Client: The target is a bacterial ester cyclase, with this sequence: MSRDNATIVRQFVDDVITQGNIEAAGKYIWEDVVEQVPLPGQGPGLEGLKDILRAMRTGFPDIVFSIQEQITEHDKVASRFEWTGTHNGEFLGIPATGRPVRVWGIVIDRLEEGRIKDTRIIMDTMSLMGQLGVLPPPPTP

The starting minibinder is: SALEEVQKAFKKMIDDALKIYKKNGNKLTDDDLLKVYKKMLKEPGAGVKKAAKFVYDFIKSNDALSFIKQYE

Structure prediction before any mutation:
Amino acid sequence: MSRDNATIVRQFVDDVITQGNIEAAGKYIWEDVVEQVPLPGQGPGLEGLKDILRAMRTGFPDIVFSIQEQITEHDKVASRFEWTGTHNGEFLGIPATGRPVRVWGIVIDRLEEGRIKDTRIIMDTMSLMGQLGVLPPPPTP
Amino acid sequence: SALEEVQKAFKKMIDDALKIYKKNGNKLTDDDLLKVYKKMLKEPGAGVKKAAKFVYDFIKSNDALSFIKQYE
Repeated sequence: MSRDNATIVRQFVDDVITQGNIEAAGKYIWEDVVEQVPLPGQGPGLEGLKDILRAMRTGFPDIVFSIQEQITEHDKVASRFEWTGTHNGEFLGIPATGRPVRVWGIVIDRLEEGRIKDTRIIMDTMSLMGQLGVLPPPPTP
Repeated sequence: SALEEVQKAFKKMIDDALKIYKKNGNKLTDDDLLKVYKKMLKEPGAGVKKAAKFVYDFIKSNDALSFIKQYE
């Protein structure tokens, strides 16, 4: 049996995140979606999520968001992902560094009637900041 | 530059948080981190304030104690 929820999530990440059709996000996500782990400054609902996606594409215009594996259980889809990009625009106040980045993470989406209703995400933001060169080096003995 | 200001803000806030951590017997509370952030806001310049807010939000989001201990 096709797992429509997992397919919907894959279509969302490709259409909206990688291809950049951010204004189409409502096709995959409810307006009142709840982000359980918001980024700092992320507003509520679909518009807040779209703002984050716009910020990512501004900083990384060549972003590719790749789902590496998925596990489904009832109304939830867990996706292990990796995204790549080149820091060629301002991102979170950090001007372009020209550096390539590769960031992995896991997101769990709960869908209602074929659209994401709540989500929680963790990604390696420490590695991201390190790859961008903004973190001080760790101390040496 | 804005990049250099972020780099400086990370270093300064980590250093200040570590001082409090060590002085308080290896403890760092949310209030301690807020005090470090507020100290940064006293520095002149709109760019400094923007960098300080970014750094504060990042550290707080990543479990501040765990984060600053990497620089111990």

Consultant: All structures and binding outcomes here are computed predictions, not laboratory measurements.

Client: What happens with alanine in place of the binder's Phe54 and tyrosine in place of its Glu72?

Consultant: Predicted binding is about the same, so the starting design stays. In helix 3, Phe54 lies against the target's Leu92, Ile94 and Met129, whereas the small alanine meets only Gly93. At the binder's tip, Glu72 grazes the target's Pro139, while tyrosine rests on Pro138 and Pro139. With other contacts shifting too, gains and losses may cancel.

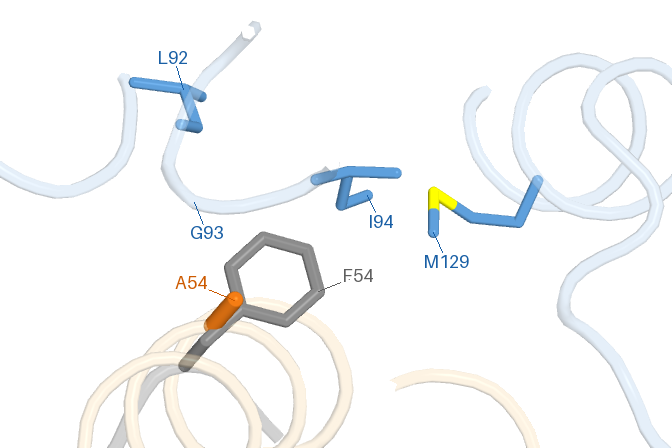
Alanine in place of Phe54 near the target's Leu92, Gly93, Ile94 and Met129, with the old side chain gray, the new one orange and target residues blue. Dashes in these pictures mark polar contacts in a single prediction; the discussion ignores those that don't recur across predictions.

Client: And isoleucine in place of Val6, with glutamine in place of Asn62?

Consultant: The modelled interaction gets stronger, and both substitutions carry forward. In helix 1, valine hardly reaches the target's Val134, but the larger isoleucine nestles against it and Ile94. In the loop after helix 3, glutamine keeps asparagine's hydrogen bond to the target's Thr125 and also meets Met126. Extra reach could be helping at either position.

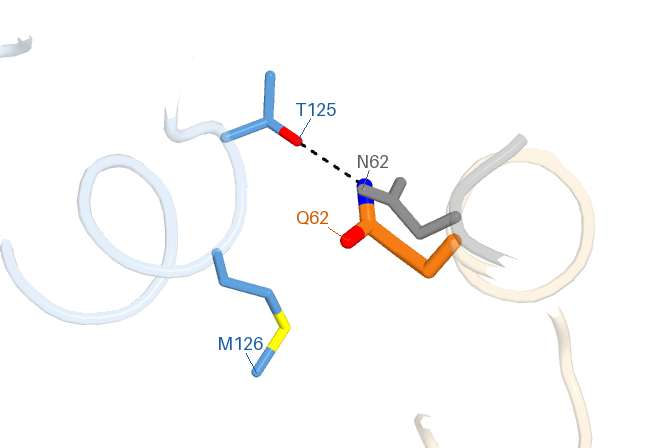
Glutamine in place of Asn62, with the target's Thr125 and Met126.

Client: What about glycine in place of Ala17 and isoleucine in place of Gln70?

Consultant: This is predicted to bind better and becomes the best design so far. The contacts don't explain why. Position 17 in helix 1 has no lasting contact either way, and both side chains at 70, in helix 4, only skim the target's Met126, Pro138 and Pro139. The binder's Leu3 even loses touch with Pro95.

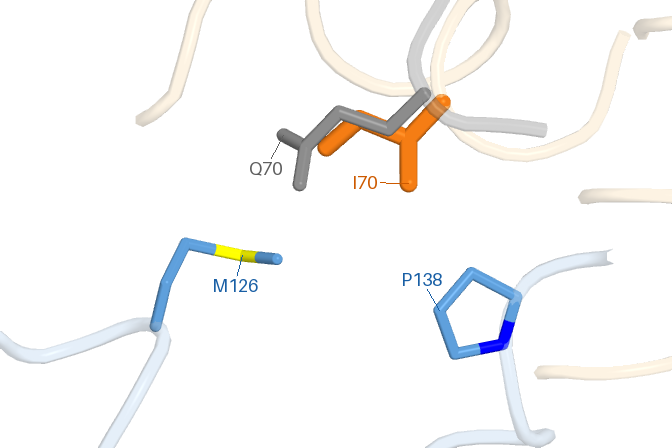
Isoleucine in place of Gln70, near the target's Met126 and Pro138.

Client: Suppose we put serine in place of Gly45, asparagine in place of Gln62 and valine in place of Phe67?

Consultant: Predicted binding weakens, so none is kept. Loop position 45 stays off the target, and Asn62 retains glutamine's contacts here. In helix 4, Phe67 spans the target's Met126 and Leu135, while valine reaches only Met126. That loss might matter, but its effect can't be separated from those of the other substitutions.

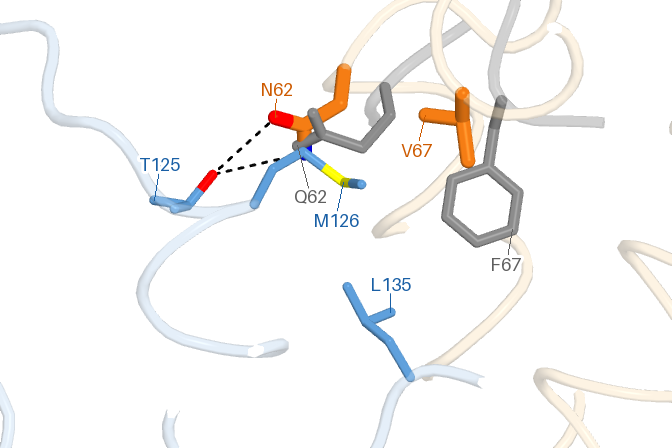
Asparagine in place of Gln62 and valine in place of Phe67, with the target's Thr125, Met126 and Leu135.

Client: How about phenylalanine in place of Tyr71 and lysine in place of Glu72?

Consultant: The design is predicted to bind worse and is set aside. Tyr71, in helix 4, lies along the target's proline-rich tail and hydrogen-bonds to the backbone of Pro136. Phenylalanine still covers the prolines but, lacking the hydroxyl, loses that bond, a plausible cost. Lys72 grazes Pro139 just as glutamate does, and the binder's Gln62 slips off Met126.

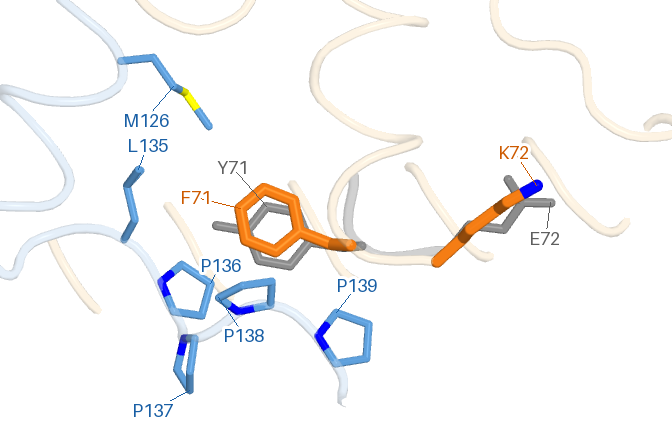
Phenylalanine in place of Tyr71 and lysine in place of Glu72, with the target's Met126 and Leu135 through Pro139.

Client: What do leucine in place of Ile6, tyrosine in place of Phe67 and aspartate in place of Glu72 do?

Consultant: The modelled interaction gets far weaker, and they are dropped. There is no reliable bound arrangement from which to read new contacts. Leucine's different branching might fit the target's Ile94 and Val134 poorly, or tyrosine's hydroxyl might be unwelcome beside the nonpolar Met126 and Leu135. Aspartate shortens a side chain that scarcely contacts the target.

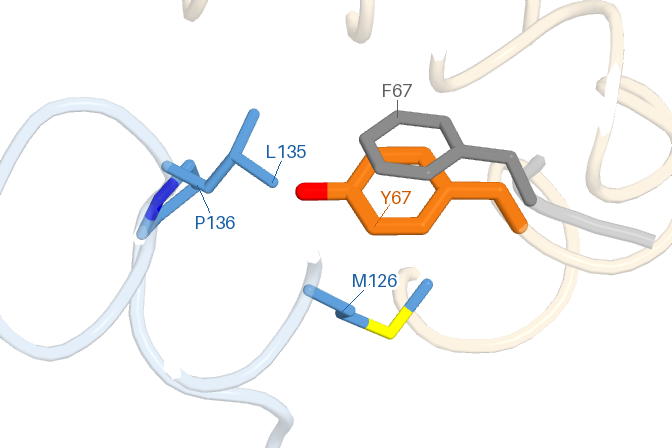
Tyrosine in place of Phe67, near the target's Met126, Leu135 and Pro136.

Client: And histidine in place of Lys50, with glutamate in place of Ile70?

Consultant: Predicted binding falls sharply, with no dependable placement on the target, so neither stays. Lys50 in helix 3 forms a salt bridge with the target's Glu90, which the shorter, mostly neutral histidine would struggle to keep. Glutamate also brings a negative charge near Met126 and the tail prolines. Either could be responsible.

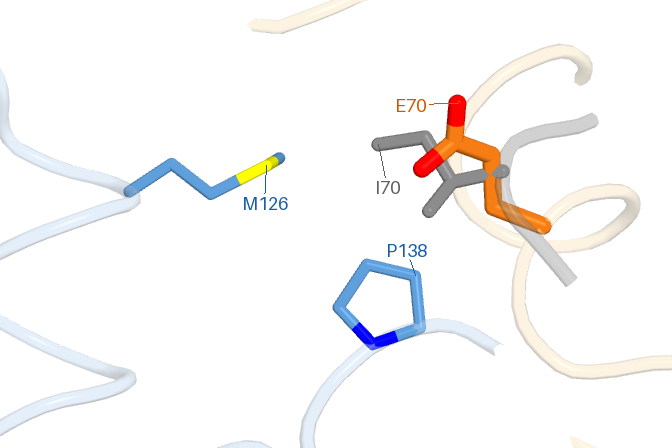
Glutamate in place of Ile70, near the target's Met126 and Pro138.

Client: What if we use isoleucine in place of Phe54 and glutamate in place of Tyr71?

Consultant: That is predicted to bind much worse, and the best design so far stands. The binder's position becomes uncertain. Isoleucine removes the ring lying on the target's Leu92, Ile94 and Met129, though the design with alanine there holds up. I therefore suspect glutamate more, since it offers the prolines no ring and cannot normally donate a hydrogen bond.

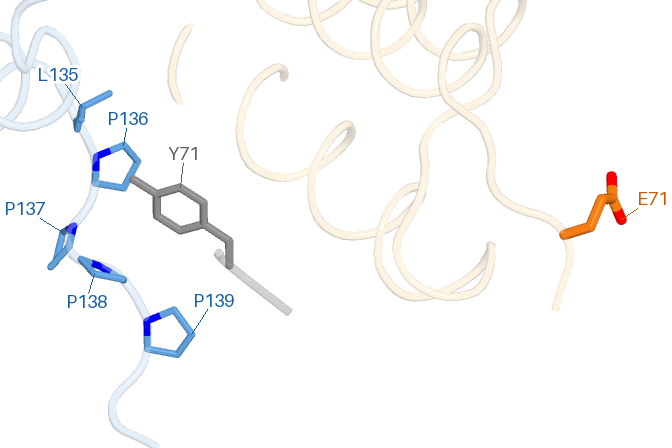
Glutamate in place of Tyr71, laid onto the earlier design's pose, with the target's Leu135 through Pro139.

Client: How does the design with isoleucine in place of Lys12 and asparagine in place of Gln62 fare?

Consultant: Its modelled interaction is weaker, and it is not kept. Position 12 in helix 1 makes no consistent target contact with either residue. Asn62 still bonds to the target's Thr125 but here misses Met126. Both designs that restore asparagine lose ground, which hints at a preference for glutamine, although each has other changes.

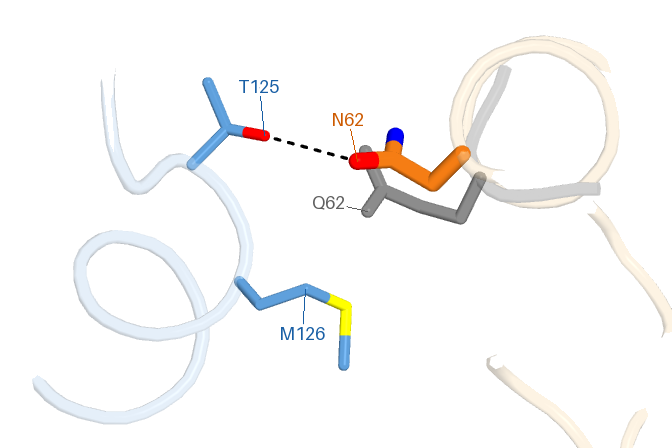
Asparagine in place of Gln62, with the target's Thr125 and Met126.

Client: What about leucine in place of Lys50 and proline in place of Glu72?

Consultant: The modelled interaction weakens greatly, leaving no trustworthy pose, and both are discarded. Leucine cannot form lysine's salt bridge with the target's Glu90, while proline constrains the backbone next to the binder's Tyr71. Both designs lacking Lys50 fare badly, suggesting that its charge matters without proving it.

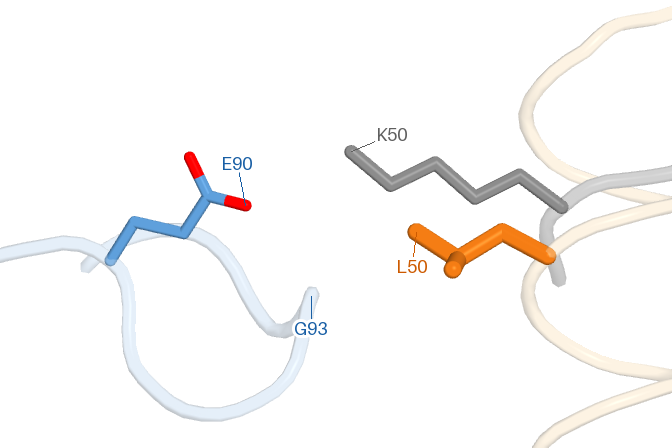
Leucine in place of Lys50, laid onto the earlier design's pose, with the target's Glu90 and Gly93.

Client: And leucine in place of Phe67, with valine in place of Ile70?

Consultant: Binding is predicted to be worse, so nothing changes. Leu67 keeps the target's Met126 but gives up Leu135. Val70 still brushes Pro138 and Pro139 but no longer Met126. Shrinking both side chains together may leave this nonpolar patch too thinly covered.

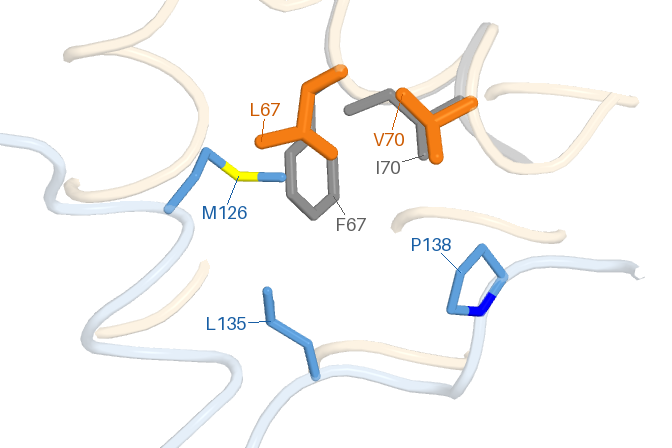
Leucine in place of Phe67 and valine in place of Ile70, with the target's Met126, Leu135 and Pro138.

Client: What comes of threonine in place of Ile14 and histidine in place of Tyr71?

Consultant: A large drop in predicted binding, with no convincing pose, and neither is retained. Ile14 in helix 1 and Tyr71 both press on the target's Pro136. Their replacements are smaller and more polar, so the pair may undermine the hold on that proline from two directions.

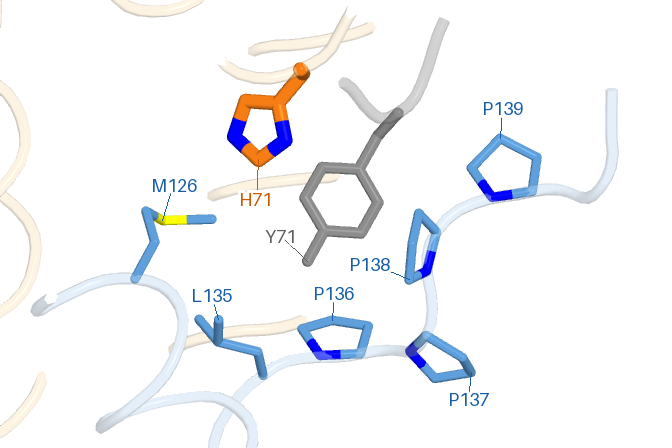
Histidine in place of Tyr71, laid onto the earlier design's pose, with the target's Met126 and Leu135 through Pro139.

Client: Suppose we put proline in place of Ala64, valine in place of Phe67 and arginine in place of Ile70?

Consultant: The modelled interaction strengthens, making this the best design so far. Arg70 settles against the target's Met126, which isoleucine only skims, probably using the hydrocarbon stretch of its long side chain. Val67 again keeps Met126 and loses Leu135, so that loss is affordable in this company. Position 64 stays off the target, though proline might steady the start of helix 4.

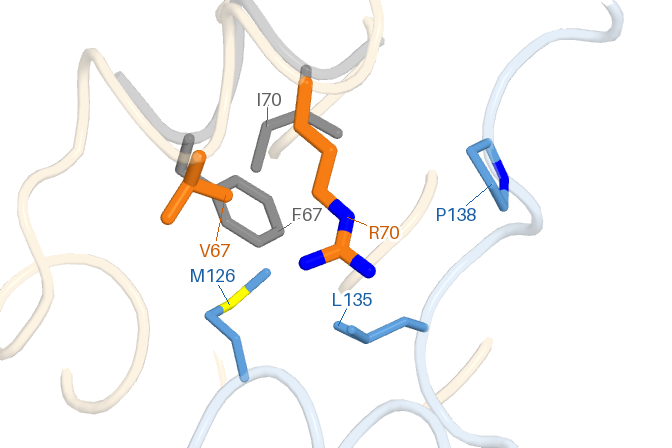
Arginine in place of Ile70 and valine in place of Phe67, with the target's Met126, Leu135 and Pro138.

Client: From there, how about serine in place of Gly45 and isoleucine in place of Arg70?

Consultant: It is predicted to bind worse, so glycine and arginine remain. Position 45 again makes no lasting contact, and isoleucine reduces arginine's close contact with the target's Met126 to a faint touch. That fits a role for arginine, but serine appears in an earlier weaker design too and may share the blame.

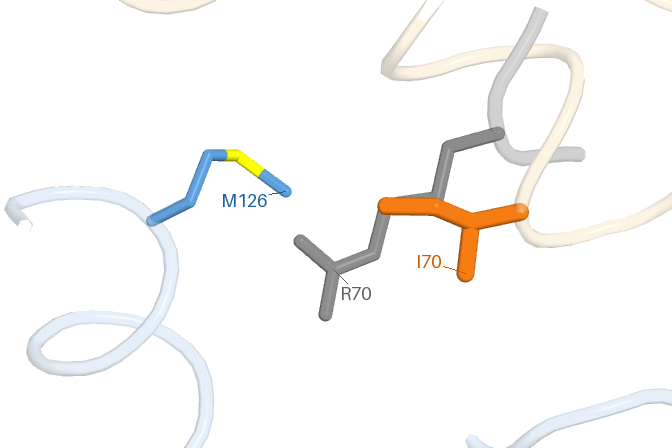
Isoleucine in place of Arg70, with the target's Met126.

Client: And leucine in place of Ala2, with valine in place of Phe54?

Consultant: Predicted binding improves, and both join the best design so far. Early in helix 1, leucine rests on the target's Pro95 as alanine does, with more nonpolar surface to offer. Val54 trades Leu92, Ile94 and Met129 for Gly93. The binder's Ser61 gains contact with Pro40, while Gln62 leaves Met126. The smaller residue at 54 may let the binder seat differently, though leucine could also account for the gain.

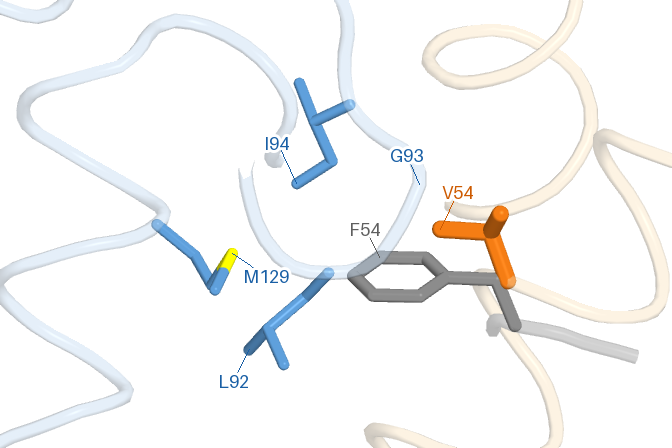
Valine in place of Phe54, with the target's Leu92, Gly93, Ile94 and Met129.

Client: What happens with phenylalanine in place of Val54 and isoleucine in place of Arg70?

Consultant: The modelled interaction becomes much weaker, and neither is adopted. Phe54 regains the target's Leu92, Ile94 and Met129, while Ile70 only skims Met126 and the tail. Despite some gains elsewhere, the binder's Leu2 loses Pro95, Ile14 loses Pro136 and Ser61 loses Pro40. The drop exceeds that of the other design restoring isoleucine, so the ring may suit this version poorly.

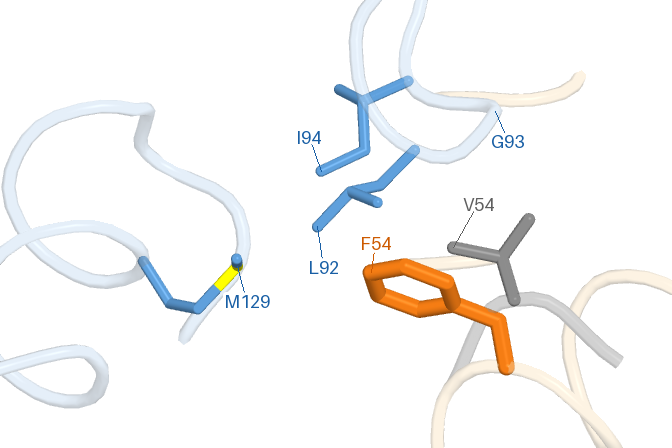
Phenylalanine in place of Val54, with the target's Leu92, Gly93, Ile94 and Met129.

Client: Which design is best overall?

Consultant: The one carrying Leu2, Ile6, Gly17, Val54, Gln62, Pro64, Val67 and Arg70. It is predicted to bind far better than the starting design, with a confidently modelled interface. Its sequence is: SLLEEIQKAFKKMIDDGLKIYKKNGNKLTDDDLLKVYKKMLKEPGAGVKKAAKVVYDFIKSQDPLSVIKRYE

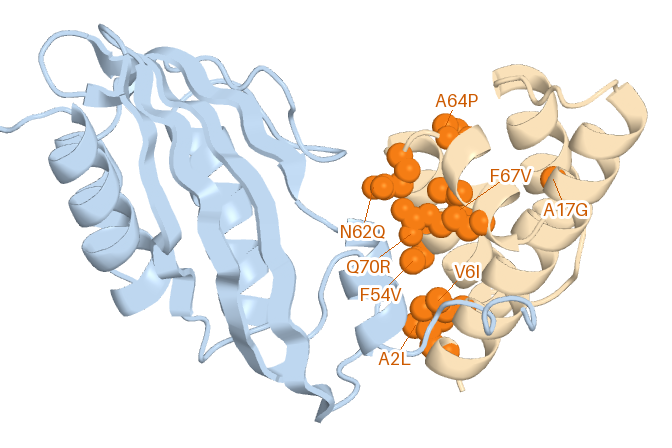
The whole final complex, with the target pale blue, the binder pale orange and side chains that differ from the start as orange spheres.

Client: So what does this target want from a binder?

Consultant: The predictions favor a largely nonpolar face with a few hydrogen bonds. In the binder's helix 1, Leu2, Leu3, Ile6, Phe10 and Ile14 cover the target's Ile94, Pro95, Thr97 and Val134 through Pro136, while Gln7 bonds to the backbone of Gly133. In helix 3, Phe58 lies on the target's Thr125, Met126 and Met129, Ser61 meets Pro40, and a compact valine at 54 sits by Gly93. Glutamine at 62 bonds to the target's Thr125. In helix 4, Val67 and the long Arg70 share the target's Met126, and Tyr71 gives the proline tail both a ring and a hydrogen bond.

The predictions argue against replacing Tyr71, removing Lys50's charge, making position 14 polar, putting glutamate at 70, or restoring bulk at 54 together with isoleucine at 70. Since every design combines substitutions, these preferences are inferences, and no single residue's effect is established.